# Fitting a nanobody to a glutaredoxin from Weissella viridescens

The target, a glutaredoxin family protein from Weissella viridescens, offers a largely helical site where hydrophobic side chains lie among lysines and small polar residues. A binder has to cover the greasy parts without burying charges or hydrogen-bonding groups unpaired.

Target sequence: MEVTVYSKNNCGKCSFVKNNLKQFGVDFKEINVDEDDKERAKLNAKGISSMPYVEYEGGSFTGVDIIGLKAIKELANDL

Starting nanobody (VHH): QVQLQESGGGLVQPGGSLRLSCAASGSIISYYNMGWYRQPPGKQREWVATIFQDGEIVYADSVKGRFAISRDNAKNTVYLQMNDLKPEDTAVYYCNAQRDDRMSWGQGTQVTVSS

Backbone model:
């Protein structure tokens, strides 16, 4: 399962989400939009301006989305 | 380096209430995600509640509506008000401070809910 976490500098909510994914044993790719203007611009064009932004095969969410994190955990456990 | 000291645990009957405190020293709690975790007997530590740097609060479903996390920046202390306690709330409760990938933990305080 591929999971991408878009983050920014000094982001406590980003750290929380990443820690949850690590505790679930879920590998993820991190893209820090403060270090990647092209990726920030792509997200802004989609109307996404809040970090963290998480994409996975079952969907996507912004911020601290407990339901979304549980969905990722459940998908990882189904394997 | 932040140090955390929990207090307020104890034995309480079902339906009762307790208030846990977490006094922090060595750093300012507003720099961190501050949270509570618990470890029930024979189970892994599980997340309970977090108050983020910006003041936003999230709860685990199992405690939502019964527990309230809060912080007092002037006292450098985080609280967990636990109401309508149930036997399944029995656990060692840990205060947690997270900054980036680093997590700091207190020693824990025992909460036992039993008739």
């Amino acid at each position: 399962m591929e999971v991408t976490v878009y983050s920014k500098n000094n982001c406590g909510k980003c750290s929380f989400v990443k820690n949850n994914l690590k505790q679930f044993g879920v590998d993820f790719k991190e893209i820090n939009v403060d270090e990647d203007d092209k990726e920030r611009a792509k997200l802004n064009a989609k109307g996404i301006s809040s970090m963290p932004y998480v994409e996975y095969e079952g969907g996507s969410f912004t911020g601290v989305d407990i339901i979304g994190l549980k969905a990722i955990k459940e998908l990882a456990n189904d394997l | 380096q932040v140090q955390l000291q929990e207090s307020g645990g104890g034995l309480v009957q079902p339906g009762g209430s307790l208030r846990l405190s977490c006094a922090a020293s060595g750093s300012i709690i507003s720099y961190y995600n501050m949270g509570w975790y618990r470890q029930p007997p024979g189970k892994q530590r599980e997340w309970v509640a977090t108050i983020f740097q910006d003041g936003e609060i999230v709860y685990a479903d199992s405690v939502k509506g019964r527990f309230a996390i809060s912080r007092d920046n002037a006292k450098n202390t985080v609280y967990l008000q636990m109401n309508d306690l149930k036997p399944e709330d029995t656990a060692v409760y840990y205060c947690n401070a997270q900054r980036d990938d680093r997590m700091s933990w207190g020693q824990g305080t025992q909460v036992t809910v039993s008739s």

All structures and outcomes here are computed, and none has been checked by experiment. Numbering runs sequentially along each chain, without an antibody numbering scheme. Every change is in the binder, and each variant is compared with the current lead, initially the starting design.

## N33H/E56Y

The N33H/E56Y variant is predicted to bind far worse. In the lead, N33 in CDR1 rests against target G12 and hydrogen-bonds to its backbone, while E56 in CDR2 forms a salt bridge with target K13. The variant has no reliable pose. Bulkier rings may fit poorly, and tyrosine gives up the charge, but neither change can be blamed alone.

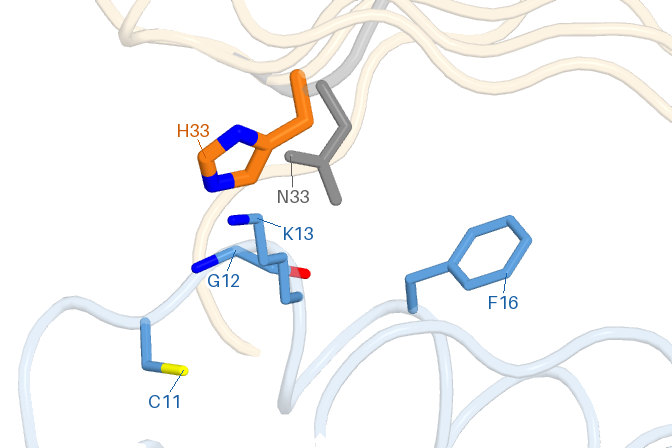
N33H beside target C11, G12, K13 and F16, with the old side chain gray, the new one orange and target residues blue. Dashes in these pictures mark polar contacts in a single prediction; a bond that most other predictions lack is treated as absent in the text.

## F52L/D100I

If the binder takes on F52L/D100I, its engagement will likely be severely impaired. F52 in CDR2 lies against target K13, F16 and V64, and the backbone of D100 in CDR3 hydrogen-bonds to target S15. With the ring and the acid both replaced, no dependable complex emerges to show which mattered.

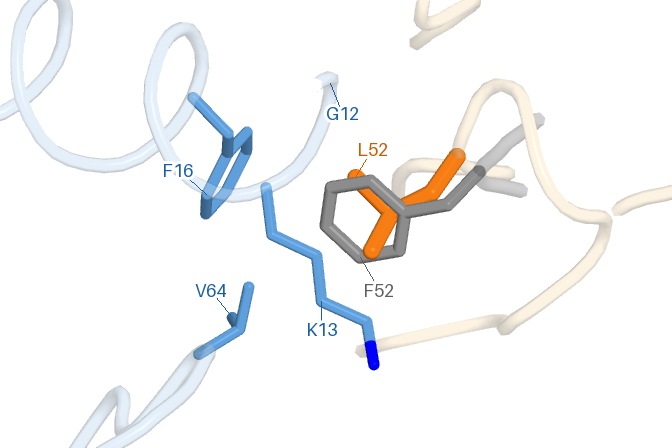
F52L near target G12, K13, F16 and V64.

## Y31D/M103E

In a word, the prediction for Y31D/M103E is worse. Position 31 in CDR1 makes no lasting contact with either side chain. M103 in CDR3 leans on target N19, whereas glutamate only grazes target N19 and Q23, and binder Q98 stops packing against target S15. Lost packing is a plausible cause, though an indirect effect of Y31D remains possible.

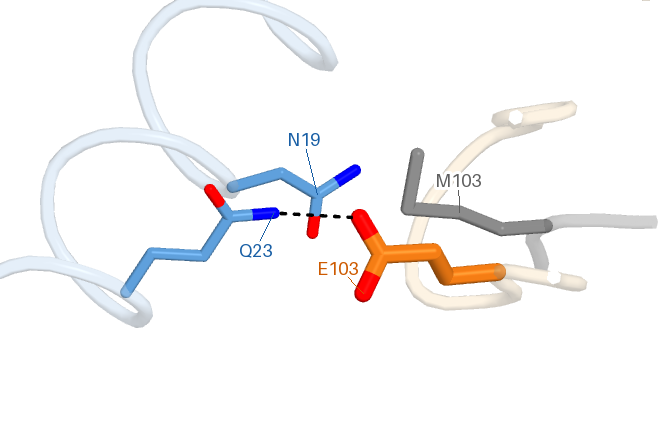
M103E near target N19 and Q23.

## D100N

The modelled effect of D100N is reduced engagement. The backbone hydrogen bond to target S15 survives, so the contacts do not explain the drop. Aspartate's charge may help near this lysine-rich surface, or help shape CDR3.

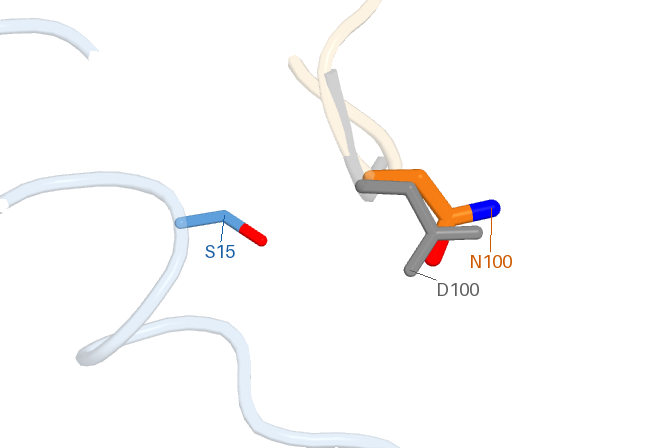
D100N beside target S15.

## F52Q/Q98W

For F52Q/Q98W, predicted binding is far worse. Glutamine puts a polar amide where F52 covered target F16 and V64. Tryptophan puts a large ring where Q98, in CDR3, touched target S15 and hydrogen-bonded to its backbone. Either could disrupt the fit, and the variant cannot be placed with confidence.

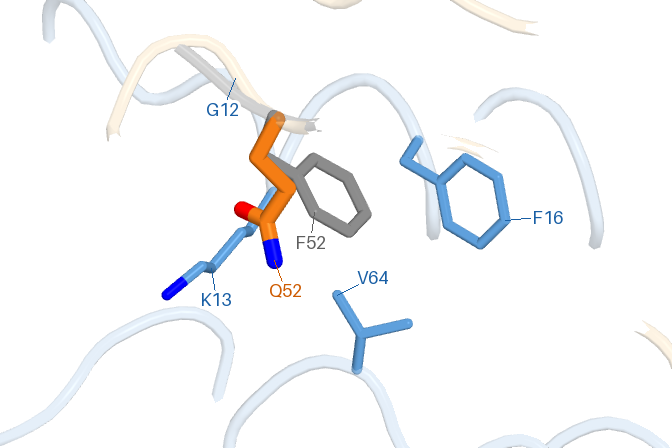
F52Q, laid onto the lead's pose, near target G12, K13, F16 and V64.

## D54R/V58P

With D54R/V58P, engagement is expected to suffer badly. In the lead's CDR2, D54 pairs with target K13 and V58 touches target V64. Arginine could repel the lysine, and proline could distort the binder's strand, but without a trustworthy pose these remain inferences.

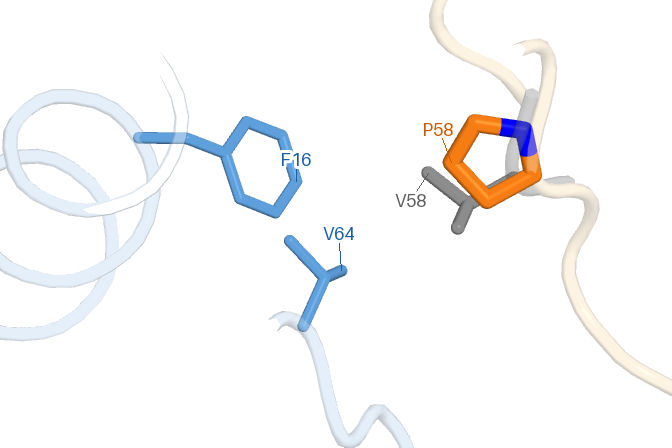
V58P near target F16 and V64.

## T50S

The computed verdict on T50S is worse. T50 in CDR2 packs against target F16, and serine, one methyl group smaller, hardly reaches it. The ring appears to need nonpolar bulk at this spot.

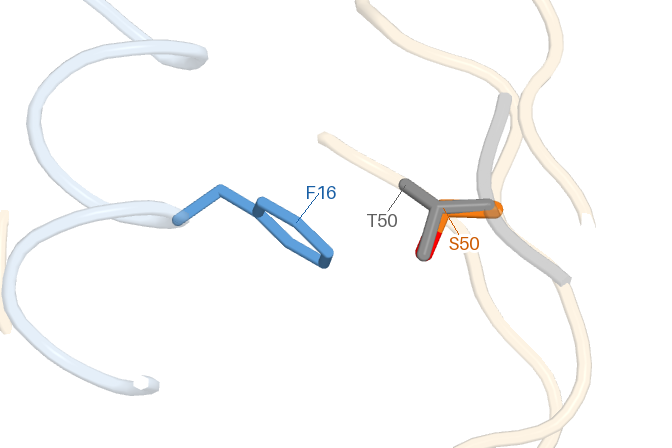
T50S beside target F16.

## D101W

The predicted effect of D101W is weaker engagement. D101 in CDR3 forms a salt bridge with target K22. Tryptophan instead spreads over target K18, N19 and K22, and the backbone bond from binder D100 to target S15 disappears. Broader packing apparently cannot repay the lost polar interactions.

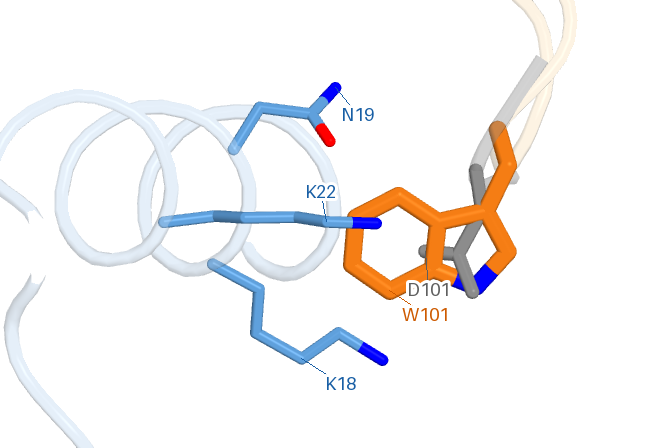
D101W near target K18, N19 and K22.

## D54N/V58E

The D54N/V58E variant is predicted to bind worse. Asparagine loses the salt bridge to target K13, while glutamate leaves target V64 and only brushes K13. Binder T50 also slips off target F16, and fresh contacts with target G12 and N19 do not make up the difference. An acid at 58 seems no substitute for the original pairing of acid and hydrophobe.

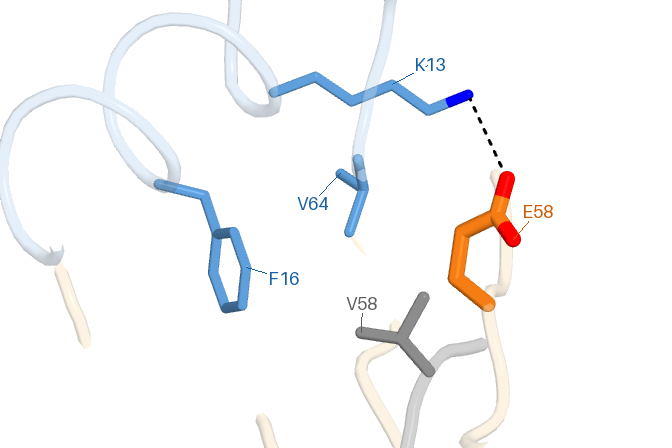
V58E near target K13, F16 and V64.

## V58L

If the binder takes on V58L, its engagement will likely be preserved. Leucine touches target V64 as valine does. The backbone of binder D100 gains a hydrogen bond to target N19, while binder Q98 loses its bond to target S15. The larger hydrophobe seems tolerated without benefit, so the lead keeps valine.

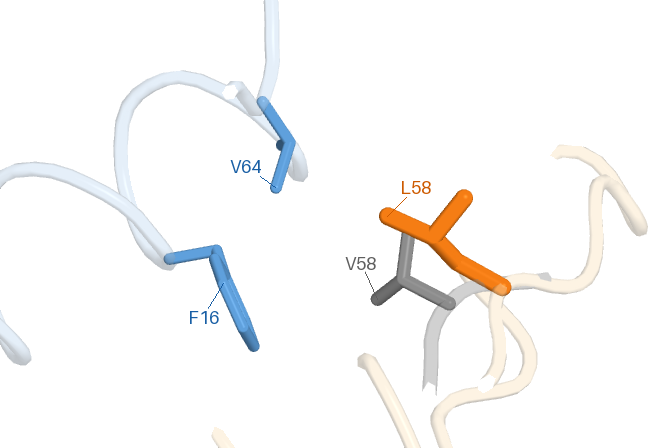
V58L near target F16 and V64.

## F52L/E56G

Summed up, F52L/E56G is a step down in predicted binding. Leucine still meets target K13 and F16 but no longer V64, and glycine gives up contact with K13. Binder D54 loses its salt bridge too, binder Q53 and Q98 lose hydrogen bonds, and binder D101 ends up near the like-charged target E30. The loosening is widespread and cannot be assigned to one change.

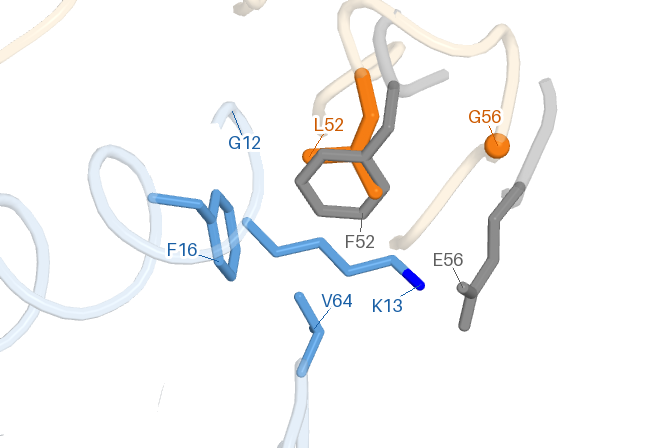
F52L/E56G near target G12, K13, F16 and V64.

## Q98F/M103L

The modelled effect of Q98F/M103L is improved engagement. F98 trades glutamine's contacts with target S15 for packing against target G12 and F16, while L103 only skims target N19. Binder N33 and Q53 lose their hydrogen bonds to target G12. In exchange, binder V58 reaches target F16, and the backbones of binder R45 and D101 bond to target Q23 and S15, respectively.

Glycine leaves room for a ring to approach the helix, which may explain the gain, although neither change is tested alone. Both are carried forward in the new lead.

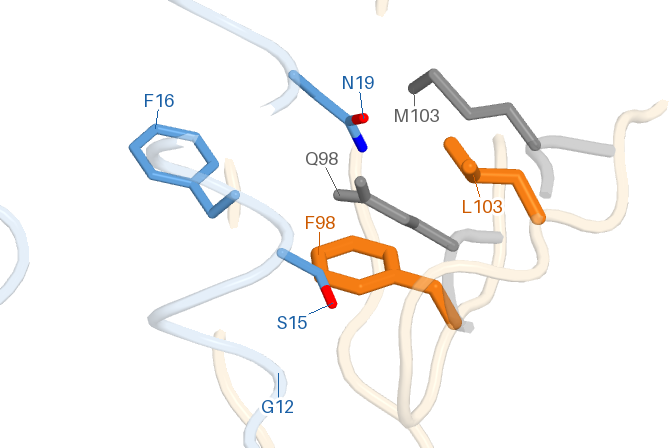
Q98F/M103L near target G12, S15, F16 and N19.

## D101Y

For D101Y, predicted binding is far worse. In the current lead, D101 hydrogen-bonds to target S15 through both backbone and side chain, and its salt bridge is now with target K18. Tyrosine is neutral and much larger, and it yields no credible pose.

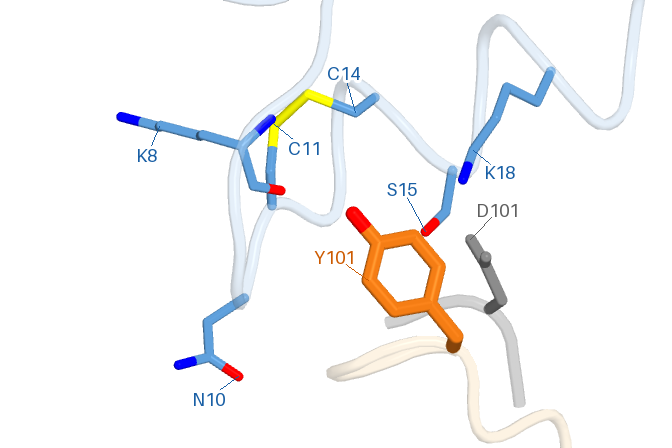
D101Y, laid onto the lead's pose, near target K8, N10, C11, C14, S15 and K18.

## D101Q

With D101Q, engagement is expected to fall sharply, and the pose is again uncertain. Glutamine can hydrogen-bond, but it is longer than aspartate and cannot form the salt bridge to target K18. Together with the tryptophan and tyrosine results, this suggests that the position needs a compact acid.

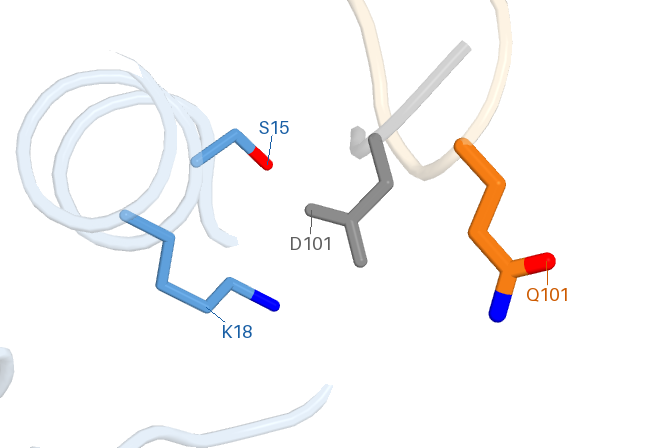
D101Q, laid onto the lead's pose, near target S15 and K18.

## V58I

In a word, the prediction for V58I is neutral. Isoleucine keeps contact with target F16 and exchanges target I66 for V64. Binder Y37 gains contacts with target N20 and Q23, but the salt bridges from binder D54 to target K13 and binder D61 to target K70 are lost. These shifts seem to cancel, and valine stays.

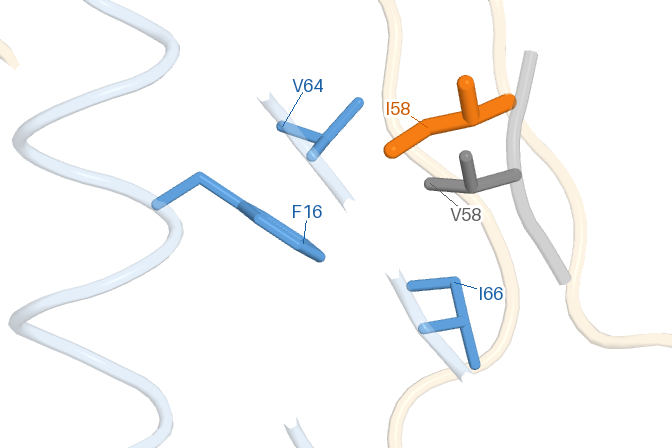
V58I near target F16, V64 and I66.

## D100N with F98 and L103 in place

The computed effect of D100N on this lead is greatly reduced engagement, with no well-defined pose. Aspartate's contact is still a backbone hydrogen bond to target S15, which asparagine could also make. As before, the contacts give no explanation, and an indirect role for the charge is only an inference.

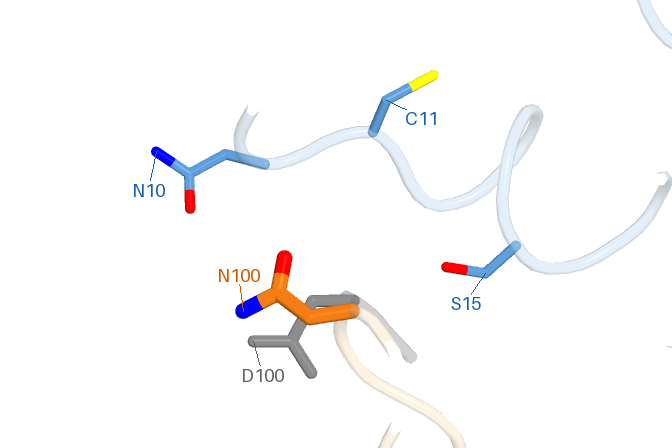
D100N near target N10, C11 and S15.

## T50V

The T50V variant is predicted to bind far better. In the current lead, T50 makes only marginal contact with target F16, whereas valine packs against it. Binder W47 gains a hydrogen bond to target N20, and binder R99 gains a backbone-to-backbone bond with target C11, although binder F98 moves off F16.

Valine keeps threonine's branched shape but replaces its hydroxyl with a methyl group. Since serine weakened predicted binding, nonpolar contact with the ring is the likely advantage. The change is kept.

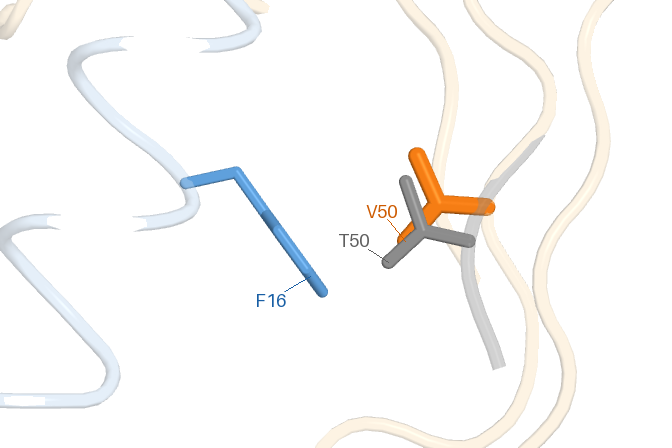
T50V beside target F16.

## The resulting design

The best design overall carries T50V/Q98F/M103L. It is predicted to bind far better than the starting nanobody, and its interface is modelled with confidence.

Final sequence: QVQLQESGGGLVQPGGSLRLSCAASGSIISYYNMGWYRQPPGKQREWVAVIFQDGEIVYADSVKGRFAISRDNAKNTVYLQMNDLKPEDTAVYYCNAFRDDRLSWGQGTQVTVSS

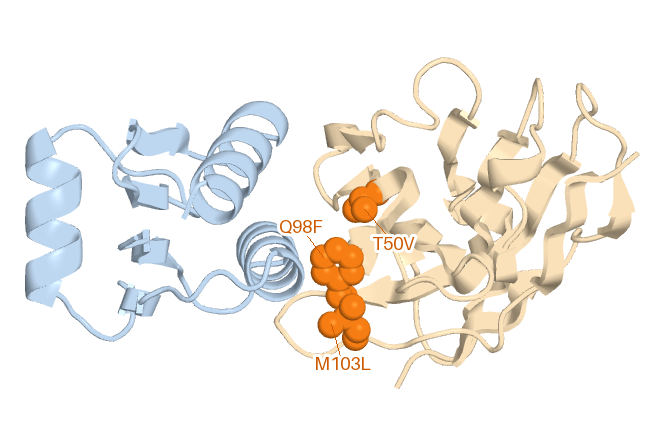
The final complex, with the target pale blue, the binder pale orange and side chains that differ from the start as orange spheres.

## What this target wants from a binder

The predictions favor a nonpolar cradle around target F16, built from binder W47, V50, F52 and V58 and extending to target V64 and I66. Position 50 does best with valine and worst with serine. Position 58 accepts valine, leucine or isoleucine, and every variant lacking F52 fares worse, though always with a second change. F98 covers target G12, but its benefit is seen only together with L103.

Around this core, the predictions favor acids facing lysines: binder D54 and E56 at target K13, D61 at K70, and D101 at K18. The backbone of binder R99, D100 and D101 fastens CDR3 to target C11, G12 and S15, with framework hydrogen bonds reaching target N20 and Q23.

The clearest things to avoid are shrinking position 50 and neutralizing D100 or D101. Proline or glutamate at 58 and loss of the CDR2 acids also look unfavorable, though that evidence comes from paired changes.